The binder covered a surface of a WYL domain-containing protein from Gammaproteobacteria made up of a β-sheet, its exposed edge strand and the helices nearby. All structures and binding effects described here came from computer modelling, and none was measured.

The target had this sequence: GFSEVFYQSLTDPEGGERMLSPHALVHDGNRWHVRAYCHKRKAFRDFSLTRIKCCKYVGQDRDRADEDYAWNTMVNVVLTPHPGLTPAQRKLIENDFLMEGGEMHVECRRALLLYLLFQLNLNEDQADQRPEVIQLALKNRDEIKDLIQY

The starting design, an 84-residue minibinder, had this one: MKLLKILKKFFSDEEIKEFVKLLEKITKKAGKEKGHFFVSAFDSDDVIKFLQYIQKVQQYFEKSGGFSVEDFFYWLYFALPLLR

Here is the predicted structure of the unmutated complex.
Amino acid sequence: GFSEVFYQSLTDPEGGERMLSPHALVHDGNRWHVRAYCHKRKAFRDFSLTRIKCCKYVGQDRDRADEDYAWNTMVNVVLTPHPGLTPAQRKLIENDFLMEGGEMHVECRRALLLYLLFQLNLNEDQADQRPEVIQLALKNRDEIKDLIQY
Amino acid sequence: MKLLKILKKFFSDEEIKEFVKLLEKITKKAGKEKGHFFVSAFDSDDVIKFLQYIQKVQQYFEKSGGFSVEDFFYWLYFALPLLR
Repeated sequence: GFSEVFYQSLTDPEGGERMLSPHALVHDGNRWHVRAYCHKRKAFRDFSLTRIKCCKYVGQDRDRADEDYAWNTMVNVVLTPHPGLTPAQRKLIENDFLMEGGEMHVECRRALLLYLLFQLNLNEDQADQRPEVIQLALKNRDEIKDLIQY
Repeated sequence: MKLLKILKKFFSDEEIKEFVKLLEKITKKAGKEKGHFFVSAFDSDDVIKFLQYIQKVQQYFEKSGGFSVEDFFYWLYFALPLLR
């Protein structure tokens, strides 16, 4: 089915009506999101649960999950301890994340990549300037940066 | 945490049974995605029902002012595995 909702965002705080065909629920550790086909934009997008104000069932729609390319595309994220850490600090981070060979690999849906990077303080380059704050580095940023959807 | 006590303020016993079954369905379908959070894909009608239930609870917390909606969503995240 699909529904009419009223949705507000930071870029559109007045908000507007959206016709959504949802197919997934995600909790990123901080917030709930709904992954849905947006009929107005003709694209799959994420909607923060707390920003959906009204939800009226409108009618039937086909199952959209298999059509969501970014949801069904897996990305390999390669993480290391931040290179600015001392050797002792690096060892602590390696133990914390159970790294082998000084790195770890995380398989992530492309649609969820930005959430993972936010969680790790790796979403923007300026976040990597303080090794004691971010603790990790994204080794393969050049391979995956064009896959991030803002 | 007393999810049932909160739910009884908004829902009939029949609606509570329905919501609990929906939460169990969501929890059962939740995939383990390493280094990630609760992720579930299911019928859009089930997601719409979930949204409608959550919005009723959300409106209560916004109106009451005594318990933040963020605290409810935090509690819900930890309670879901216990409902299966």

Binder strand 2 paired with the target's edge strand, while helix 3 lay across the sheet and helix 4 reached toward target H27 and W32. Each variant was built from and compared with the best design so far, called the reference, beginning with the starting design.

The first variant combined F37->R and Q52->R, and its computed binding was far weaker than the reference's. F37 had rested against target D28 and Q119, and Q52 had hydrogen-bonded to the backbone of target C55. No reliable pose emerged for the variant, so neither arginine could be singled out.

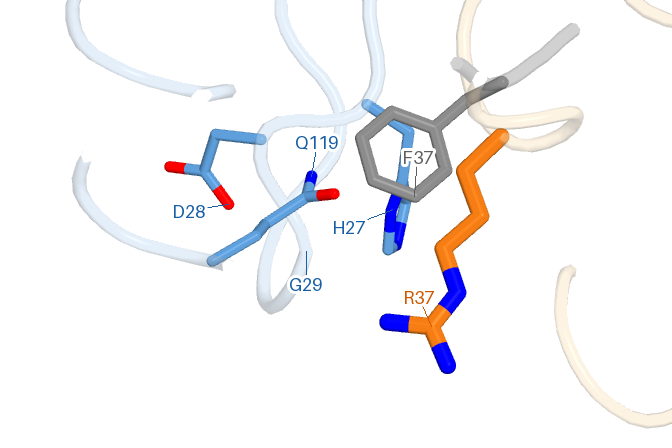
F37->R beside target H27, D28, G29 and Q119, with the old side chain gray, the new one orange and target residues blue. Throughout, dashed lines are the polar contacts of just the one model drawn; the text counts only contacts that most of the models share.

With S40->A, the complex was predicted to hold about as tightly as the reference. Both residues, in strand 2, made a backbone hydrogen bond to target L25, although binder Q55 lost its bond to target I52. Strand pairing uses main-chain atoms, which probably explained why the hydroxyl was dispensable.

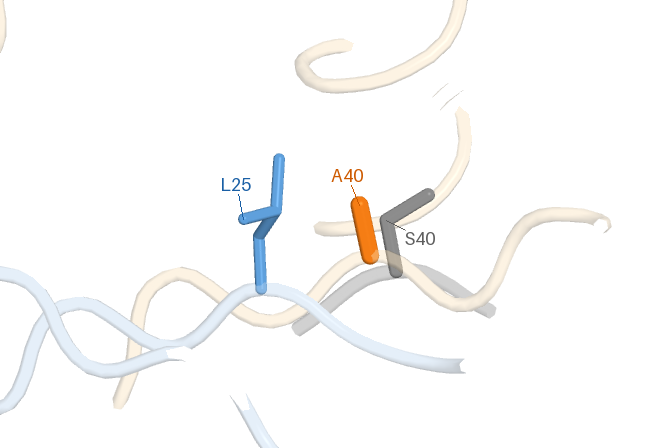
S40->A beside target L25.

Together, I48->Y and L51->F were expected to leave the binder far less able to bind. In helix 3, I48 had fitted among target G1, F2, S3, P22 and Y57, and L51 against target V34 and C55. The variant could not be placed with confidence. One or both aromatic rings may have been too bulky for this stretch of sheet.

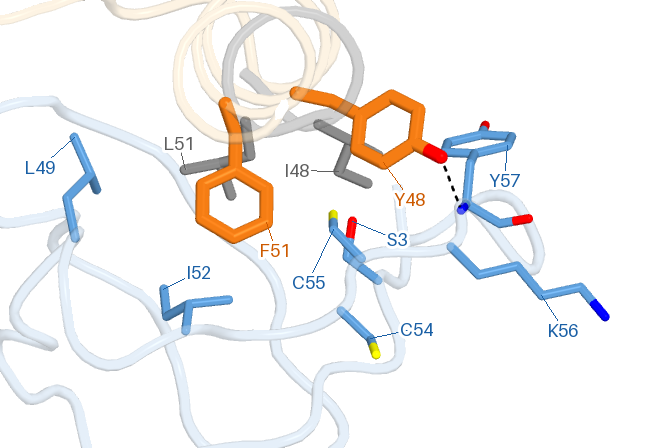
I48->Y and L51->F near target S3, L49, I52, C54, C55 and Y57.

The pair E33->F and F38->L was judged detrimental to predicted binding. E33 had formed a salt bridge with target R109, whereas F33 lay among hydrophobic target residues, including L79, F97, V106 and L116. F38 had touched target W32 and paired with the backbone of target H27; L38 met target L112 instead. The new hydrophobic contacts apparently did not compensate for the lost salt bridge and disturbed strand pairing.

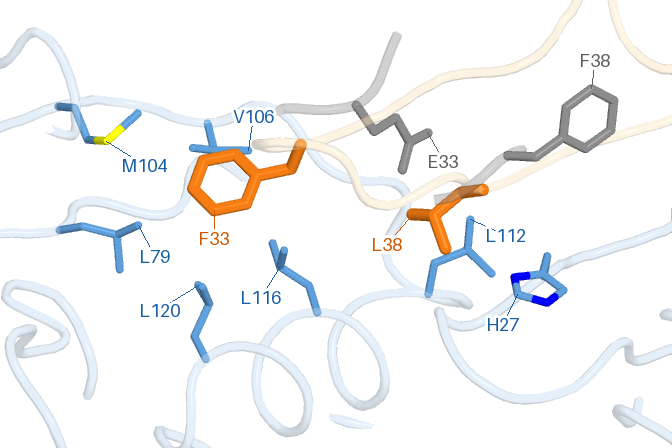
E33->F and F38->L near target H27, L79, V106, L112 and L116, with the old binder laid onto the new pose.

For F38->Y with D45->Y, computed binding fell far below the reference. Besides the strand contacts of F38, these replacements affected helix 3, where D45 had hydrogen-bonded to the backbone of target G1. Modelling gave no trustworthy arrangement, leaving the role of each tyrosine unresolved.

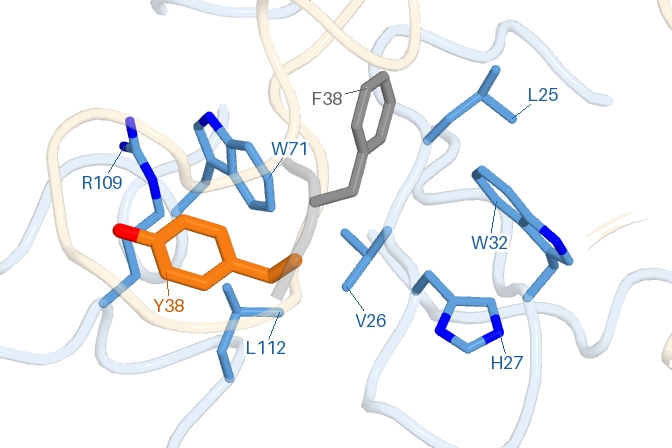
F38->Y near target L25, H27, W32 and W71, with the variant laid onto the earlier design's pose.

The variant carrying V39->A and Q55->V was predicted to bind more tightly, and it became the reference. V39 had touched only target W71, but the smaller alanine also reached target V26 and L112, perhaps because strand 2 could settle closer. In helix 3, V55 gave up the glutamine's hydrogen bonds to the backbone of target I52 and C55 and packed against target I52, K53 and C54. Close nonpolar fit seemed to suit these sites, though the two contributions could not be separated.

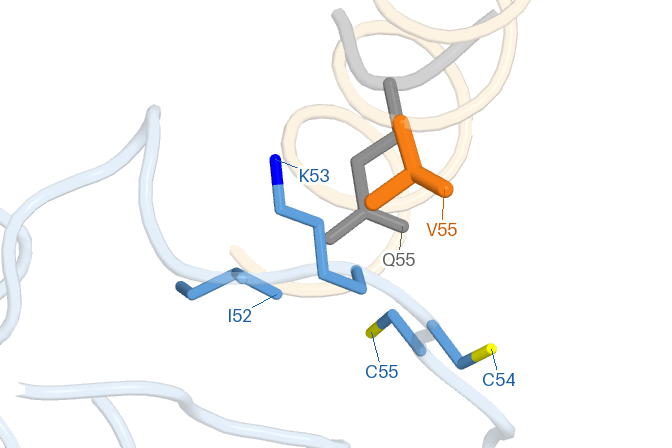
Q55->V beside target I52, K53, C54 and C55.

V47->L with Q52->M was expected to leave the binder about as able to bind. The longer leucine extended the contact of helix 3 from target P22 to H23 and A24. Methionine still touched target C55 but lost the glutamine's hydrogen bond to its backbone. These changes may have cancelled, or each may have mattered little.

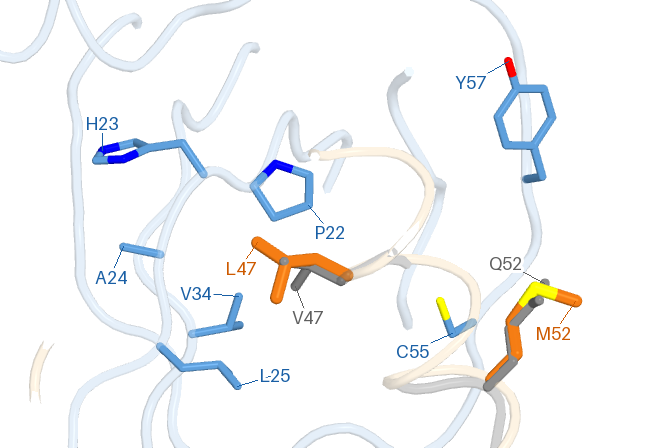
V47->L and Q52->M near target P22, H23, A24 and C55.

A30->I with F37->I was rated beneficial for predicted binding, and both were carried into a new reference. The loop residue A30 had made no lasting target contact, whereas isoleucine reached target L25 and W32. I37 kept the neighbours that F37 had in the reference: target D28, L112, Y115 and L116. Binder K34 also gained contacts with target V106, E107 and L116, while F38 lost some packing. The added hydrophobic surface at position 30 was a plausible cause, but neither replacement was tested alone.

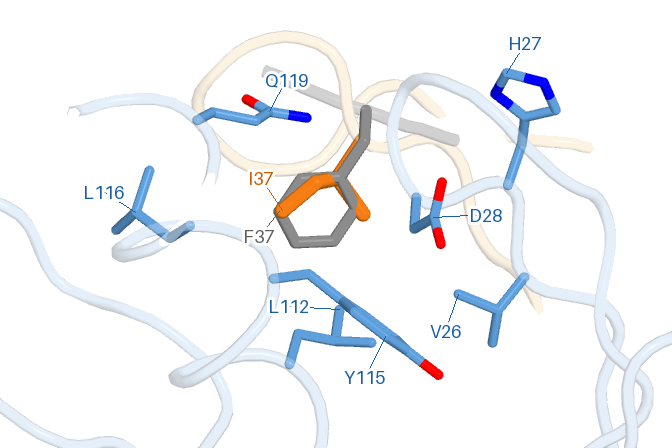
F37->I beside target D28, L112, Y115, L116 and Q119.

Computed binding for A41->R was level with the reference. The alanine, in strand 2, had only grazed target H23, A24 and W71. Arginine formed salt bridges with target D63 and D66 and lay against target A65 and W71. Such charge pairs may repay little more than the cost of shedding water and immobilizing a long side chain.

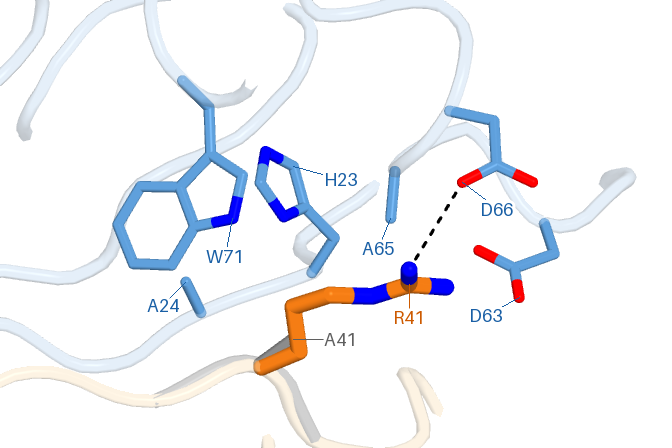
A41->R near target D63, A65, D66 and W71.

The P81->I complex was predicted to be tighter, and this variant became the reference. Proline, in helix 4, had had no persistent target contact, while isoleucine packed against target W32. Binder L76 also gained contact with that tryptophan, and F73 with target T50, although a few contacts elsewhere lapsed. This single replacement probably helped by covering the indole ring, and removing a proline may also have steadied the helix.

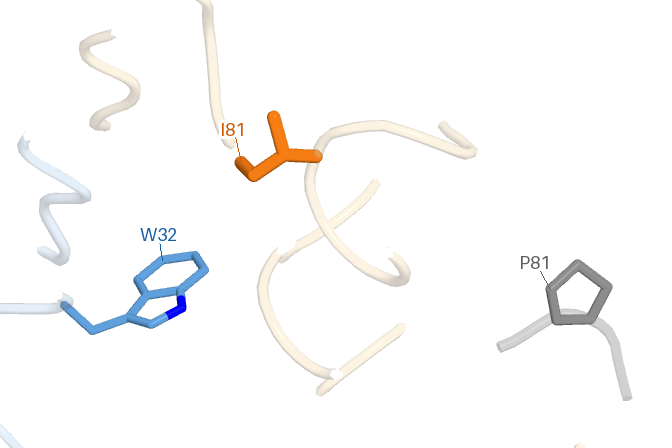
P81->I beside target W32, with the old binder laid onto the new pose.

S40->A with E70->K was expected to leave binding essentially unchanged. Alanine again preserved the backbone bond to target L25. Neither glutamate nor lysine at position 70 in helix 4 held a steady contact with the target, which probably explained why the charge reversal was tolerated.

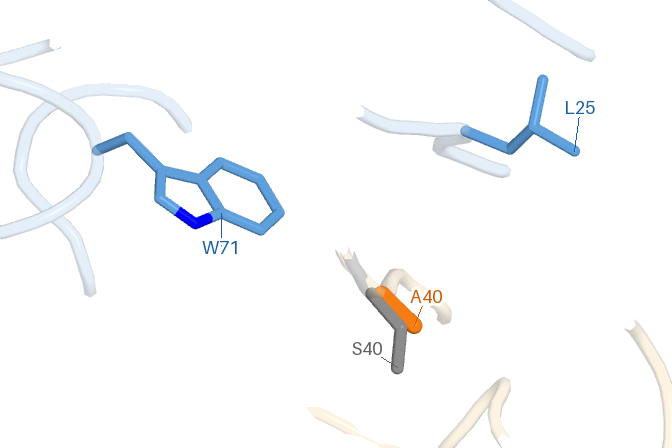
S40->A near target L25 and W71.

Y77->D was judged inconsequential for predicted binding. The tyrosine of helix 4 had leaned on target H27; aspartate kept that contact and added hydrogen bonds to target H27 and W32. Meanwhile binder L76 lost its packing on that tryptophan, so the polar gains may have been offset by nonpolar losses.

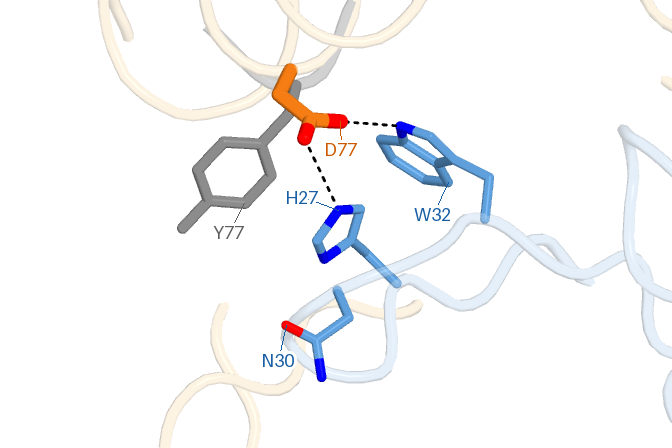
Y77->D near target H27, N30 and W32.

F73->Q made little difference to computed binding. Phenylalanine, also in helix 4, had touched target W32, L49 and T50. Glutamine lost the leucine contact but kept the other two and hydrogen-bonded to the backbone of target W32. An aromatic ring therefore appeared unnecessary here.

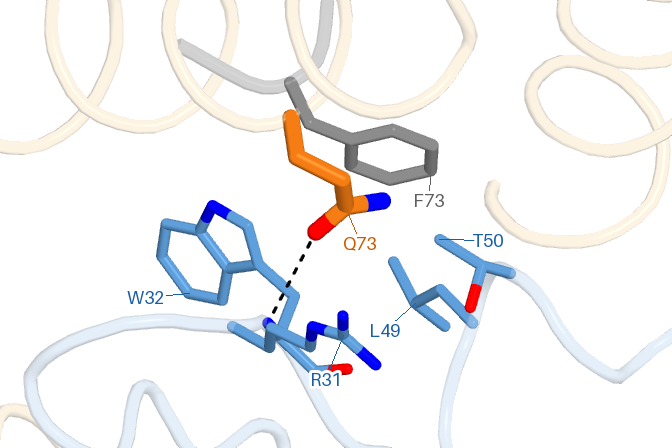
F73->Q near target R31, W32, L49 and T50.

With I37->M and F50->L, the complex was predicted to be far weaker. Methionine touched the same target residues as isoleucine (D28, L112, Y115, L116 and Q119), and leucine in helix 3 still met target L25. Binder E33, however, lost its salt bridge to target R109 and its packing there and on target L112. That loss may have contributed, but contacts at the replaced positions did not explain so large a drop.

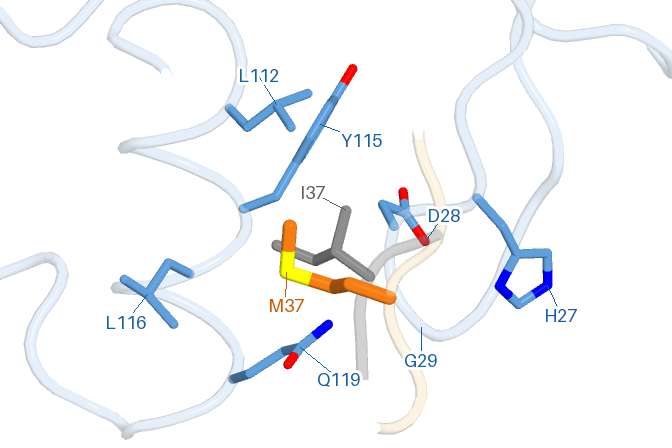
I37->M beside target D28, L112, Y115, L116 and Q119.

The combination of S68->P and Y77->D was expected to bind as well as the reference. Neither serine nor proline at loop position 68 engaged the target consistently. Aspartate again hydrogen-bonded to target H27 and W32, and the result agreed with that for Y77->D alone.

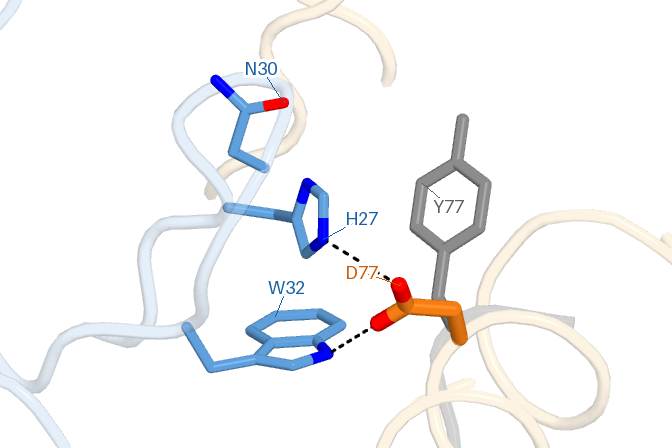
Y77->D near target H27, N30 and W32.

F38->L with F73->Q was rated detrimental to predicted binding. L38 retained the backbone bond to target H27 and packed against that residue, but Q73 held none of the phenylalanine's contacts with target W32, L49 and T50. Binder I81 also lost its contact with target W32. Since F73->Q alone had been neutral, the loss probably arose from F38->L, by itself or in concert with the glutamine.

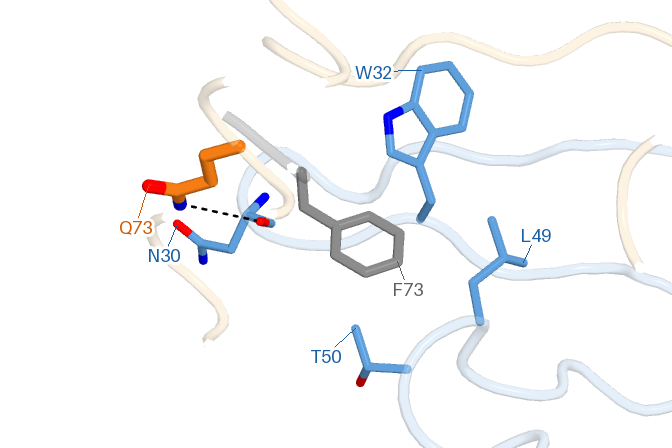
F73->Q near target N30, W32, L49 and T50.

When A41->R was made in the reference containing I81, computed binding stayed about the same. Arginine again turned a glancing contact into salt bridges with target D63 and D66 and packing on target A65 and W71, while binder I30 lost contact with target W32. This acidic patch thus offered no evident net reward in either background.

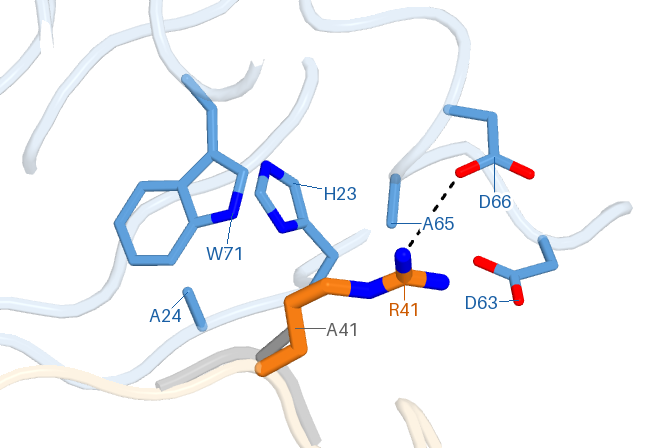
A41->R near target D63, A65, D66 and W71.

The complex carrying V47->L and V69->L was predicted to be as tight as the reference. L47 once more added target H23 and A24 to the valine's contact with target P22. Position 69, in helix 4, had no stable target partner with either side chain. Neither pairing of V47->L suggested any benefit from its extra reach.

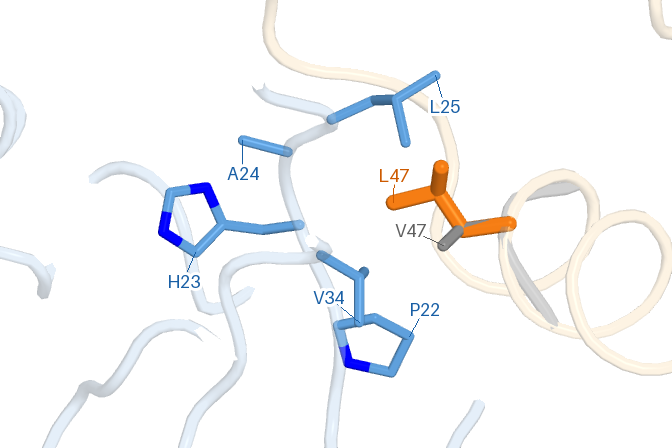
V47->L near target P22, H23 and A24.

The best design overall was the P81->I variant, which also carried A30->I, F37->I, V39->A and Q55->V. It had a confidently modelled interface and was predicted to bind far better than the starting design.

Its sequence was: MKLLKILKKFFSDEEIKEFVKLLEKITKKIGKEKGHIFASAFDSDDVIKFLQYIVKVQQYFEKSGGFSVEDFFYWLYFALILLR

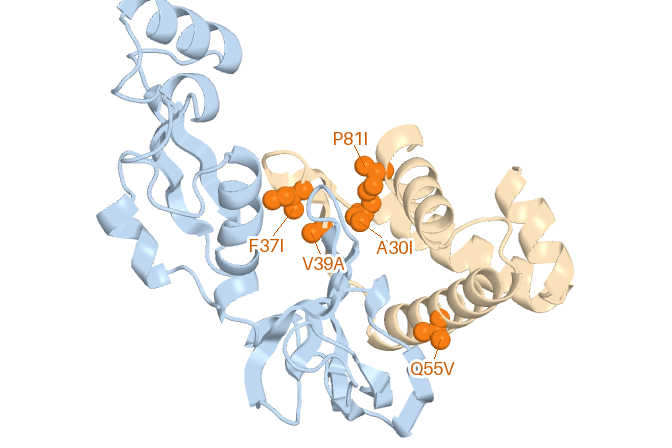
The final complex, with the target pale blue, the binder pale orange and side chains that differ from the start shown as orange spheres.

For this target, the predictions favored a paired strand flanked by closely fitted hydrophobic side chains. Binder F38, S40 and F42 made backbone bonds to target H27, L25 and H23. Position 40 accepted serine or alanine, but every variant that replaced F38 fared worse, always in company with a second replacement. The preferred designs had a small alanine at 39 against target V26 and W71, and isoleucine at 37 against target L112, Y115 and L116. They also kept the acidic E33 opposite target R109.

On the sheet, the predictions favored aliphatic side chains at binder positions 48, 51 and 55, with F50 retained against target L25. Target W32 gathered binder I30, F73, L76, L80 and I81, and the clearest single lesson was to place a hydrophobic, helix-compatible residue at 81 beside it.

Added salt bridges at binder position 41, hydrogen bonds at 73 or 77, greater length at 47 and changes at 68 to 70 brought no predicted gain. The combinations to avoid, besides those replacing F38, were aromatic rings at 48 and 51, arginines at 37 and 52, and methionine at 37 with leucine at 50.